The surface that the binder covers is a patch of helices and loops on a DUF4259 domain-containing protein from Corynebacterium. The binder is a nanobody whose starting version has no reliably modelled position on the target. Every structure and binding outcome here is computed, not measured.

Target sequence: MSNWDEFIFSEEDNADFLDELADLDGPDIAGALVDAVNVALREEQSGSVDYSVGLCAATVAAIWCGAPFSTATVADDHPFIRAHIGECPANLQEVALQLMDGEMERREDEEDLEAEGLETFVEALS

Starting nanobody: QVQLVESGGGLVQAGGTLKLSCAASGSISDALFMAWYRQAPGKQRELVASINLGGRTNYADSVKGRFTISKDNAENTLYLRMNSLKPEDTAVYYCKALAEEDDEFENYWGQGTQVTVSS

Predicted complex (target, then binder):
Amino acid sequence: MSNWDEFIFSEEDNADFLDELADLDGPDIAGALVDAVNVALREEQSGSVDYSVGLCAATVAAIWCGAPFSTATVADDHPFIRAHIGECPANLQEVALQLMDGEMERREDEEDLEAEGLETFVEALS
Amino acid sequence: QVQLVESGGGLVQAGGTLKLSCAASGSISDALFMAWYRQAPGKQRELVASINLGGRTNYADSVKGRFTISKDNAENTLYLRMNSLKPEDTAVYYCKALAEEDDEFENYWGQGTQVTVSS
Repeated sequence: MSNWDEFIFSEEDNADFLDELADLDGPDIAGALVDAVNVALREEQSGSVDYSVGLCAATVAAIWCGAPFSTATVADDHPFIRAHIGECPANLQEVALQLMDGEMERREDEEDLEAEGLETFVEALS
Repeated sequence: QVQLVESGGGLVQAGGTLKLSCAASGSISDALFMAWYRQAPGKQRELVASINLGGRTNYADSVKGRFTISKDNAENTLYLRMNSLKPEDTAVYYCKALAEEDDEFENYWGQGTQVTVSS
């Protein structure tokens, strides 16, 4: 069983998403994260790529809000993750919390036990 | 691995000044994020001030202009200077550090120090 951040960052589509952000500057990265979270908030199917990418973006936002995380290698491969810790924009934090609260509820309702520690990232966004 | 111990809390009259210290037992020079939080009775813990690895600081709106966060890497100590204290600043203040241990980034919390501001 993997930690939440190991689980969400290991998905190939999420790794590709993070790679696409590498060439953007900070404000554009934050905007892309907001967009990905908002797409996921409109998504009706929790198994979709768009939903997963949104959760990935919200996890980055939680890390920017000071969440503990276990994926130092991912943070090294994607320097923007470390670079903006302590600098999470309020609008990103707000939408990321909405998505992550919904995922917490979904996992409880559907008894989804894959990965541990989602609540720690939700706490950082609160 | 990192242990944090707060000090400098106490009872002070409104308008007064306090300086909180958070002494670390391990190196904080590599901490990605250090912060002061506070929790008043019956309220959720809230961020008061933070400083990241690059030295960028952020403050809660309620304390902007009155509180100053700083760190001294040589002394392994985080500080919070609190000026113009108000009764609503009464809370237990906690020090937090986000630091790497064995390829993981963990939060380390102090035990808290009580600040009481009398009117």

Numbering runs sequentially along each chain rather than by an antibody scheme. All replacements are in the nanobody, and each mutant is built on and compared with the incumbent, the best design so far.

## Mutant 1

Q: Can F33Y/L98K/D103S/N107Y, in CDR1 and CDR3, out-bind the starting design?

A: No, it is predicted to fall short. Neither design docks convincingly, so contacts cannot explain the difference. The start remains the incumbent.

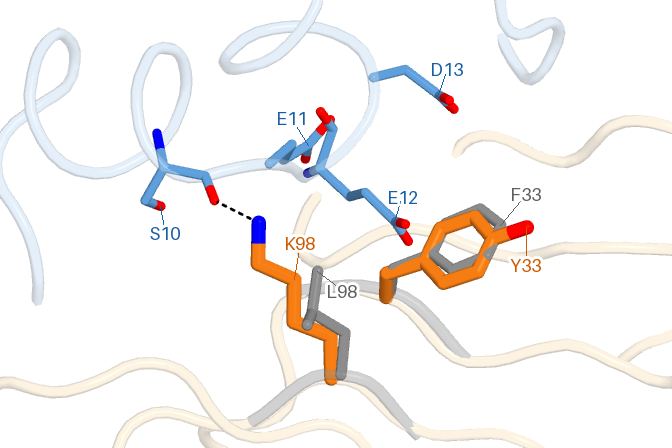
L98K and F33Y near target S10, E11, E12 and D13, with the old binder overlaid on the new pose (old side chains gray, new ones orange, target residues blue). The close-ups each come from a single predicted structure, whose polar contacts are dashed; a bond that most other predictions lack is treated as absent in the text.

## Mutant 2

Q: Does G54H/N107V enhance binding?

A: Yes, predicted binding improves greatly, and this becomes the incumbent. A definite pose emerges, with CDR3's V107 against target P68 and CDR2's H54 grazing target A83 and E87. Nonpolar valine plausibly suits the proline ring better than asparagine does, but either replacement could be responsible.

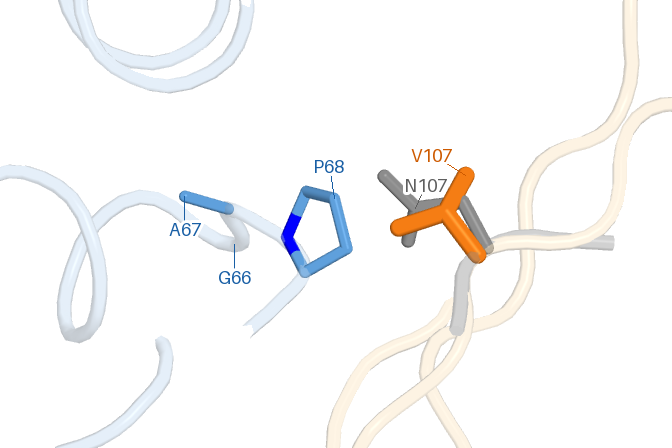
N107V beside target G66, A67 and P68.

## Mutant 3

Q: Does N58D/L98N/E100L/F105M affect how the nanobody binds?

A: It seems to: predicted binding weakens sharply, and the mutant is dropped. In the incumbent, CDR2's N58 hydrogen-bonds to the target's G86 backbone. In CDR3, L98 rests on target G66 and I85, E100 forms a salt bridge with target R82, and F105 lies against target F69, A72 and R82. The mutant has no dependable pose, perhaps because it sacrifices nonpolar packing and a charge pair together.

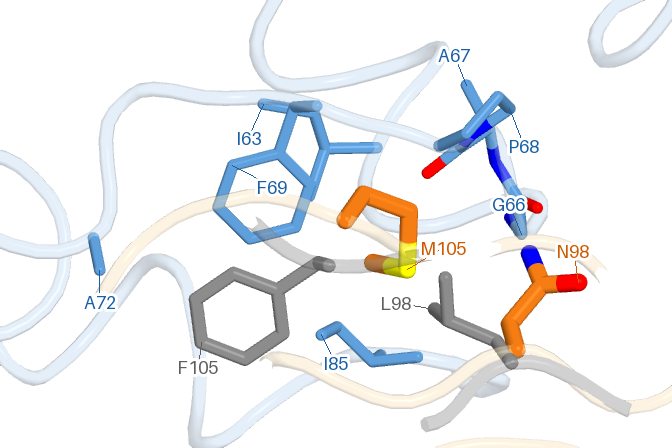
F105M and L98N overlaid on the earlier pose, near target G66, F69, A72 and I85.

## Mutant 4

Q: Is D103E a better, worse or equivalent binder?

A: Equivalent, by prediction, so D103 stays. Either acid at this CDR3 position only brushes target S70 and A72, which probably leaves the extra length little to do.

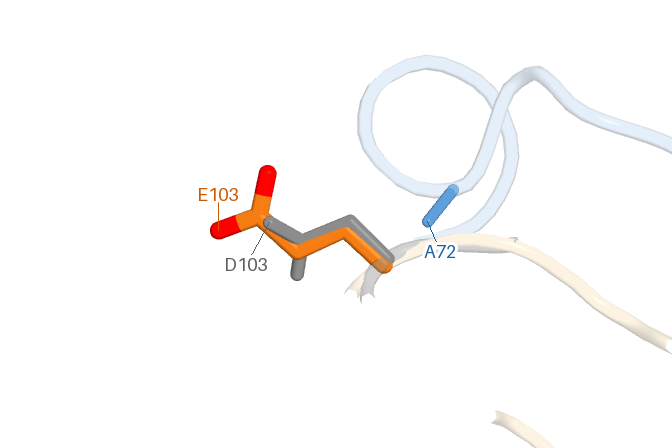
D103E beside target A72.

## Mutant 5

Q: Can F33P/L98F/E100D out-bind the incumbent?

A: No, it is predicted to fall far short and is discarded. The model no longer places it reliably. CDR1's F33 normally covers target G66, I85 and G86, and proline offers much less surface while constraining the backbone. F98 may crowd the space that leucine fills, and the shorter D100 may not reach target R82. These effects cannot be separated.

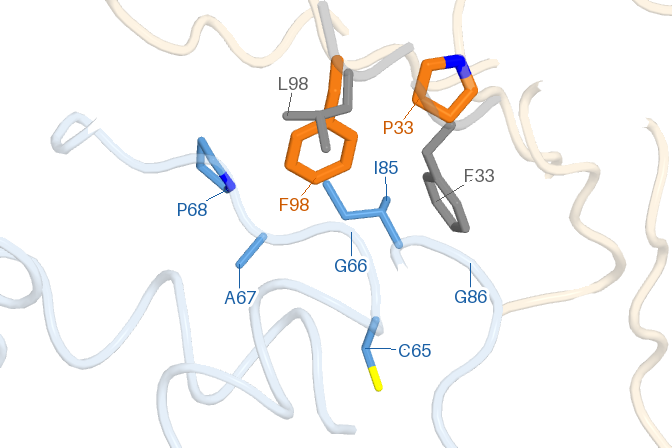
F33P and L98F overlaid on the earlier pose, near target G66, I85 and G86.

## Mutant 6

Q: Does L32Y, in CDR1, enhance binding?

A: Yes, in the prediction it does, and it is carried forward. Like leucine, tyrosine packs against target R82 and I85, but it also hydrogen-bonds to R82. Elsewhere, binder D103 gains a backbone hydrogen bond with target A72, while binder F33 loses its packing on I85. The added polar contacts may account for the gain.

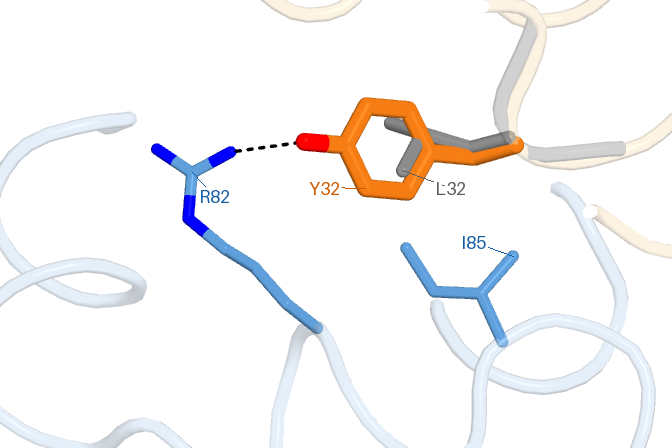
L32Y beside target R82 and I85.

## Mutant 7

Q: Does N52K, in CDR2, affect binding?

A: It seems to: predicted binding drops steeply, so N52 stays. Asparagine hydrogen-bonds to the target's I85 backbone and to its E87, whereas the lysine mutant finds no trustworthy pose. A positive charge near a glutamate looks attractive, but the site apparently needs a short amide that can both donate and accept hydrogen bonds.

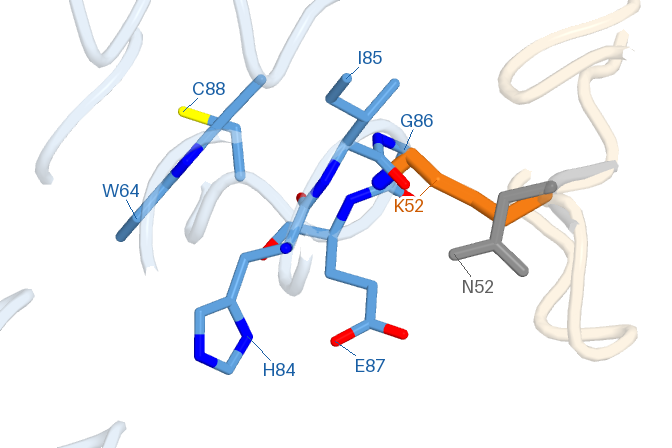
N52K overlaid on the earlier pose, near target I85, G86 and E87.

## Mutant 8

Q: Is R56Q/D103E/F105I/E106D better, worse or equivalent?

A: Much worse, as modelled, and it is set aside. Position 56 still leans on target E87, and 106 still skims target P68. E103 loses the backbone hydrogen bond with target A72. I105 keeps its backbone bond to target F69 and its packing on F69 and A72, but no longer reaches target R82. Removing the aromatic ring is a plausible cause, though it is not tested alone.

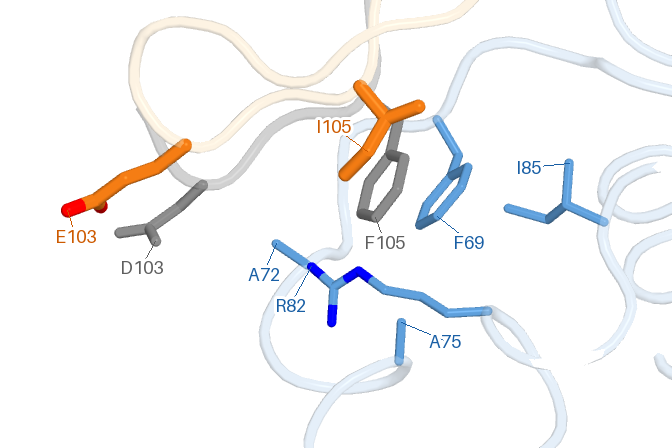
F105I and D103E near target F69, A72 and R82.

## Mutant 9

Q: Can N58R/D103N out-bind the incumbent?

A: No, the prediction is a tie, and the incumbent stands. The longer R58 moves that position's hydrogen bond from the target's G86 backbone to its C88 backbone, seemingly an even trade. N103 keeps the main-chain bond with target A72, which needs no particular side chain. Binder E100 also comes close to the like-charged target D76.

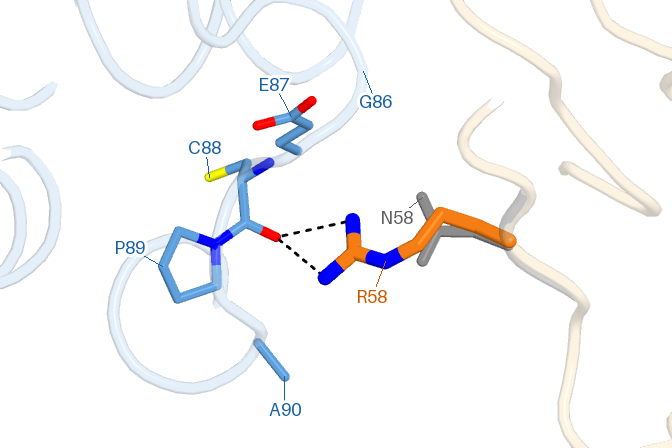
N58R near target G86, E87 and C88.

## Mutant 10

Q: Does R56Y/N58K/E104T/F105Y enhance binding?

A: Yes, modelled binding improves, making this the incumbent. Y105 keeps phenylalanine's contacts and adds a hydrogen bond to target R82. Y56 and T104 pack on target E87 and S70 respectively, as their predecessors do, and K58 bonds to the target's C88 backbone instead of G86.

Binder F33 regains target I85, while Y32 loses its hydrogen bond and E100 its salt bridge to R82. No single replacement can be credited for this net gain.

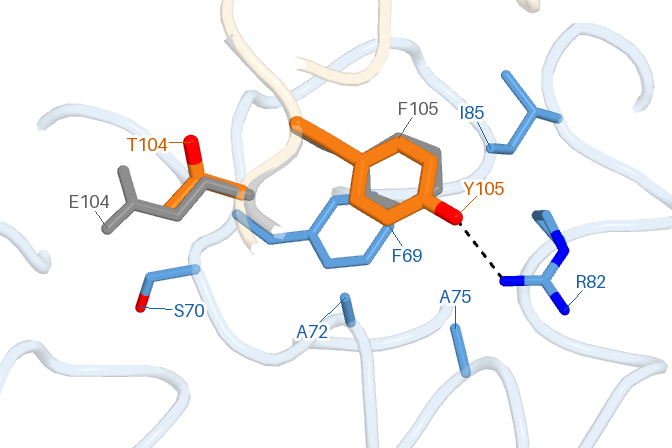
F105Y and E104T near target F69, S70, A72 and R82.

## Mutant 11

Q: Does H54R/Y105V/V107L affect binding?

A: It seems to: computed binding weakens, and the incumbent holds. R54 trades histidine's hydrogen bond to the target's A83 backbone for a salt bridge with target E87. V105 holds on to target F69 but loses A72 and R82, while L107 still rests on target P68.

Binder Y32 and E100 recover their bonds to R82 and L98 reaches P68, but K96 loses its hydrogen bond to the target's G66 backbone. As in mutant 8, suspicion falls on losing the ring at 105.

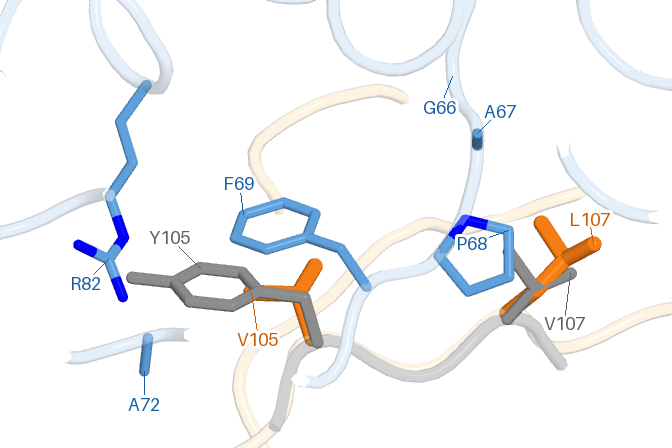
Y105V and V107L near target P68, F69, A72 and R82.

## Mutant 12

Q: Is Y56D better, worse or equivalent?

A: Worse, by prediction, so Y56 stays. A CDR2 ring lying against target E87 gives way to a negative charge beside that glutamate. Repulsion and lost packing probably both contribute.

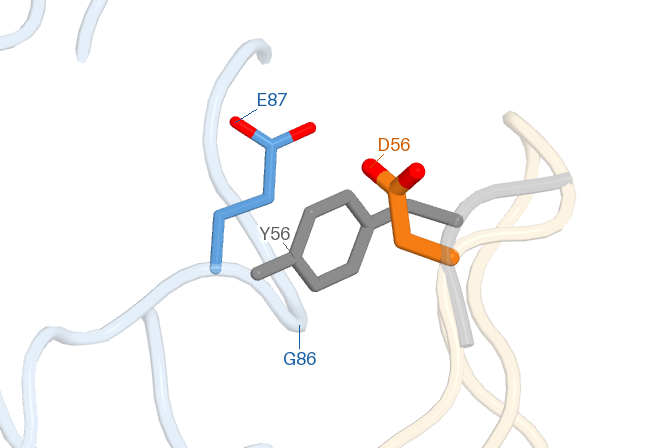
Y56D beside target G86 and E87.

## Mutant 13

Q: Can E106P out-bind the incumbent?

A: Yes, it is predicted to, and it takes over. Both residues make only glancing contact with target P68, so contacts do not explain the gain. Proline may stiffen CDR3 in a useful shape, or shedding a negative charge may help against this acidic target.

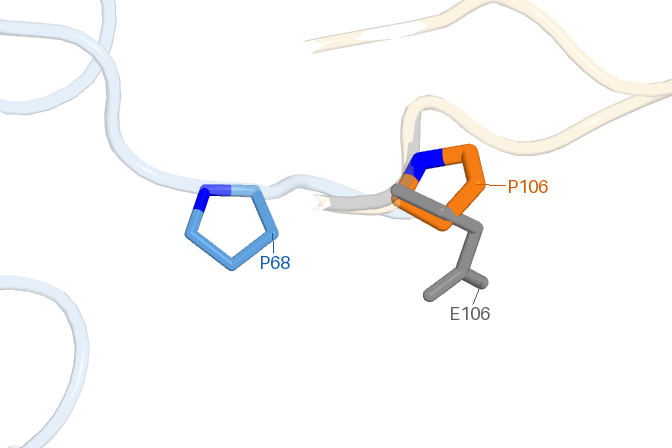
E106P beside target P68.

## Mutant 14

Q: Does D103N enhance binding?

A: No, predicted binding is essentially unaltered, and D103 is retained. In this incumbent, aspartate only skims target S70 and A72, and asparagine does the same. The charge here seems unimportant.

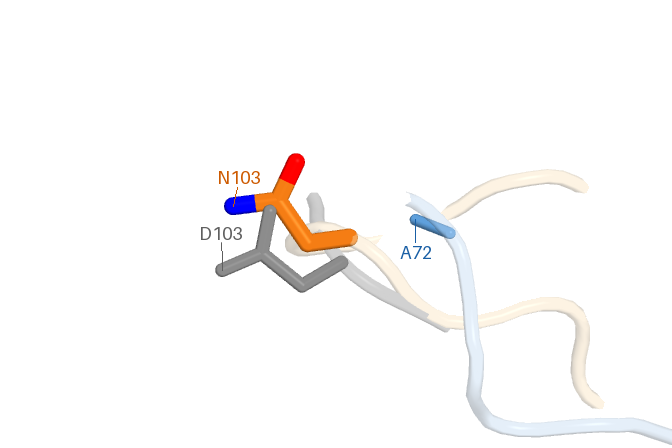
D103N beside target A72.

## Mutant 15

Q: Does Y32V/F33W/G55M affect binding?

A: It seems to: predicted binding improves, and the replacements are kept. V32 stays on target I85 but leaves R82. W33 covers target C65, G66 and I85 as phenylalanine does, though no longer G86. CDR2's M55, like the glycine before it, has no consistent target contact.

Binder E100 now packs and forms a salt bridge with R82, Y105 lets go of R82, and L98 reaches target P68. The smaller residue at 32 may let the loops settle more snugly, but the replacements are not tested separately.

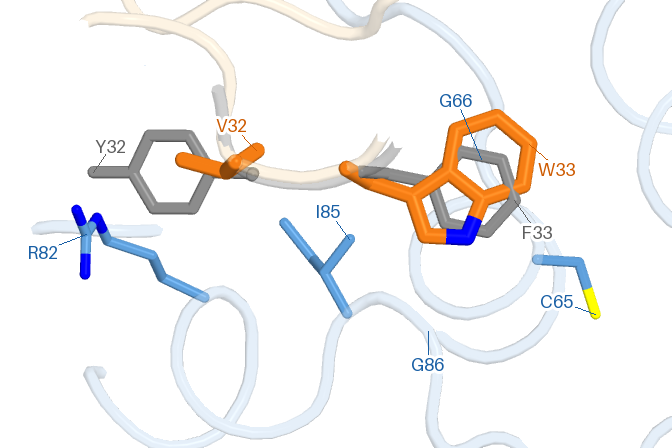
F33W and Y32V near target C65, G66, R82 and I85.

## What this target wants

Mutant 15 is the best design overall, with a confidently modelled interface and far better predicted binding than the start. It carries L32V/F33W/G54H/G55M/R56Y/N58K/E104T/F105Y/E106P/N107V.

Final nanobody: QVQLVESGGGLVQAGGTLKLSCAASGSISDAVWMAWYRQAPGKQRELVASINLHMYTKYADSVKGRFTISKDNAENTLYLRMNSLKPEDTAVYYCKALAEEDDTYPVYWGQGTQVTVSS

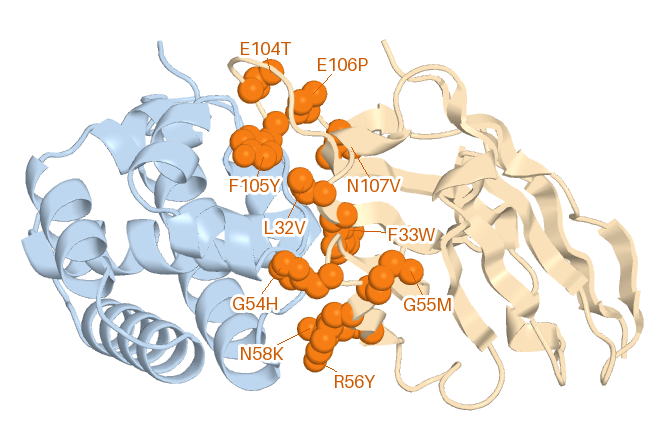
The final complex, with the target pale blue, the binder pale orange and side chains that differ from the start as orange spheres.

The predictions favor nonpolar cover over target G66, P68 and I85, supplied by binder V32, an aromatic residue at 33, L98 and V107. They also favor an aromatic ring at binder 105, lying on target F69, A72 and A75 while its backbone pairs with F69. Proline helps at neighboring 106.

Around this core, the preferred polar side chains meet the target's exposed backbone: N52 at target I85, H54 at A83, K58 at C88, K96 at G66 and T104 at F69. Binder Y56 rests on target E87, and E100 pairs with target R82, although R82's partners shift among improved designs. Binder position 103 tolerates aspartate, glutamate or asparagine in the simplest comparisons.

The clearest things to avoid are lysine at binder 52 and aspartate at 56. Aliphatic residues at 105, proline at 33 and departures from L98 or E100 also accompany weaker predicted binding, though only in combination with other replacements.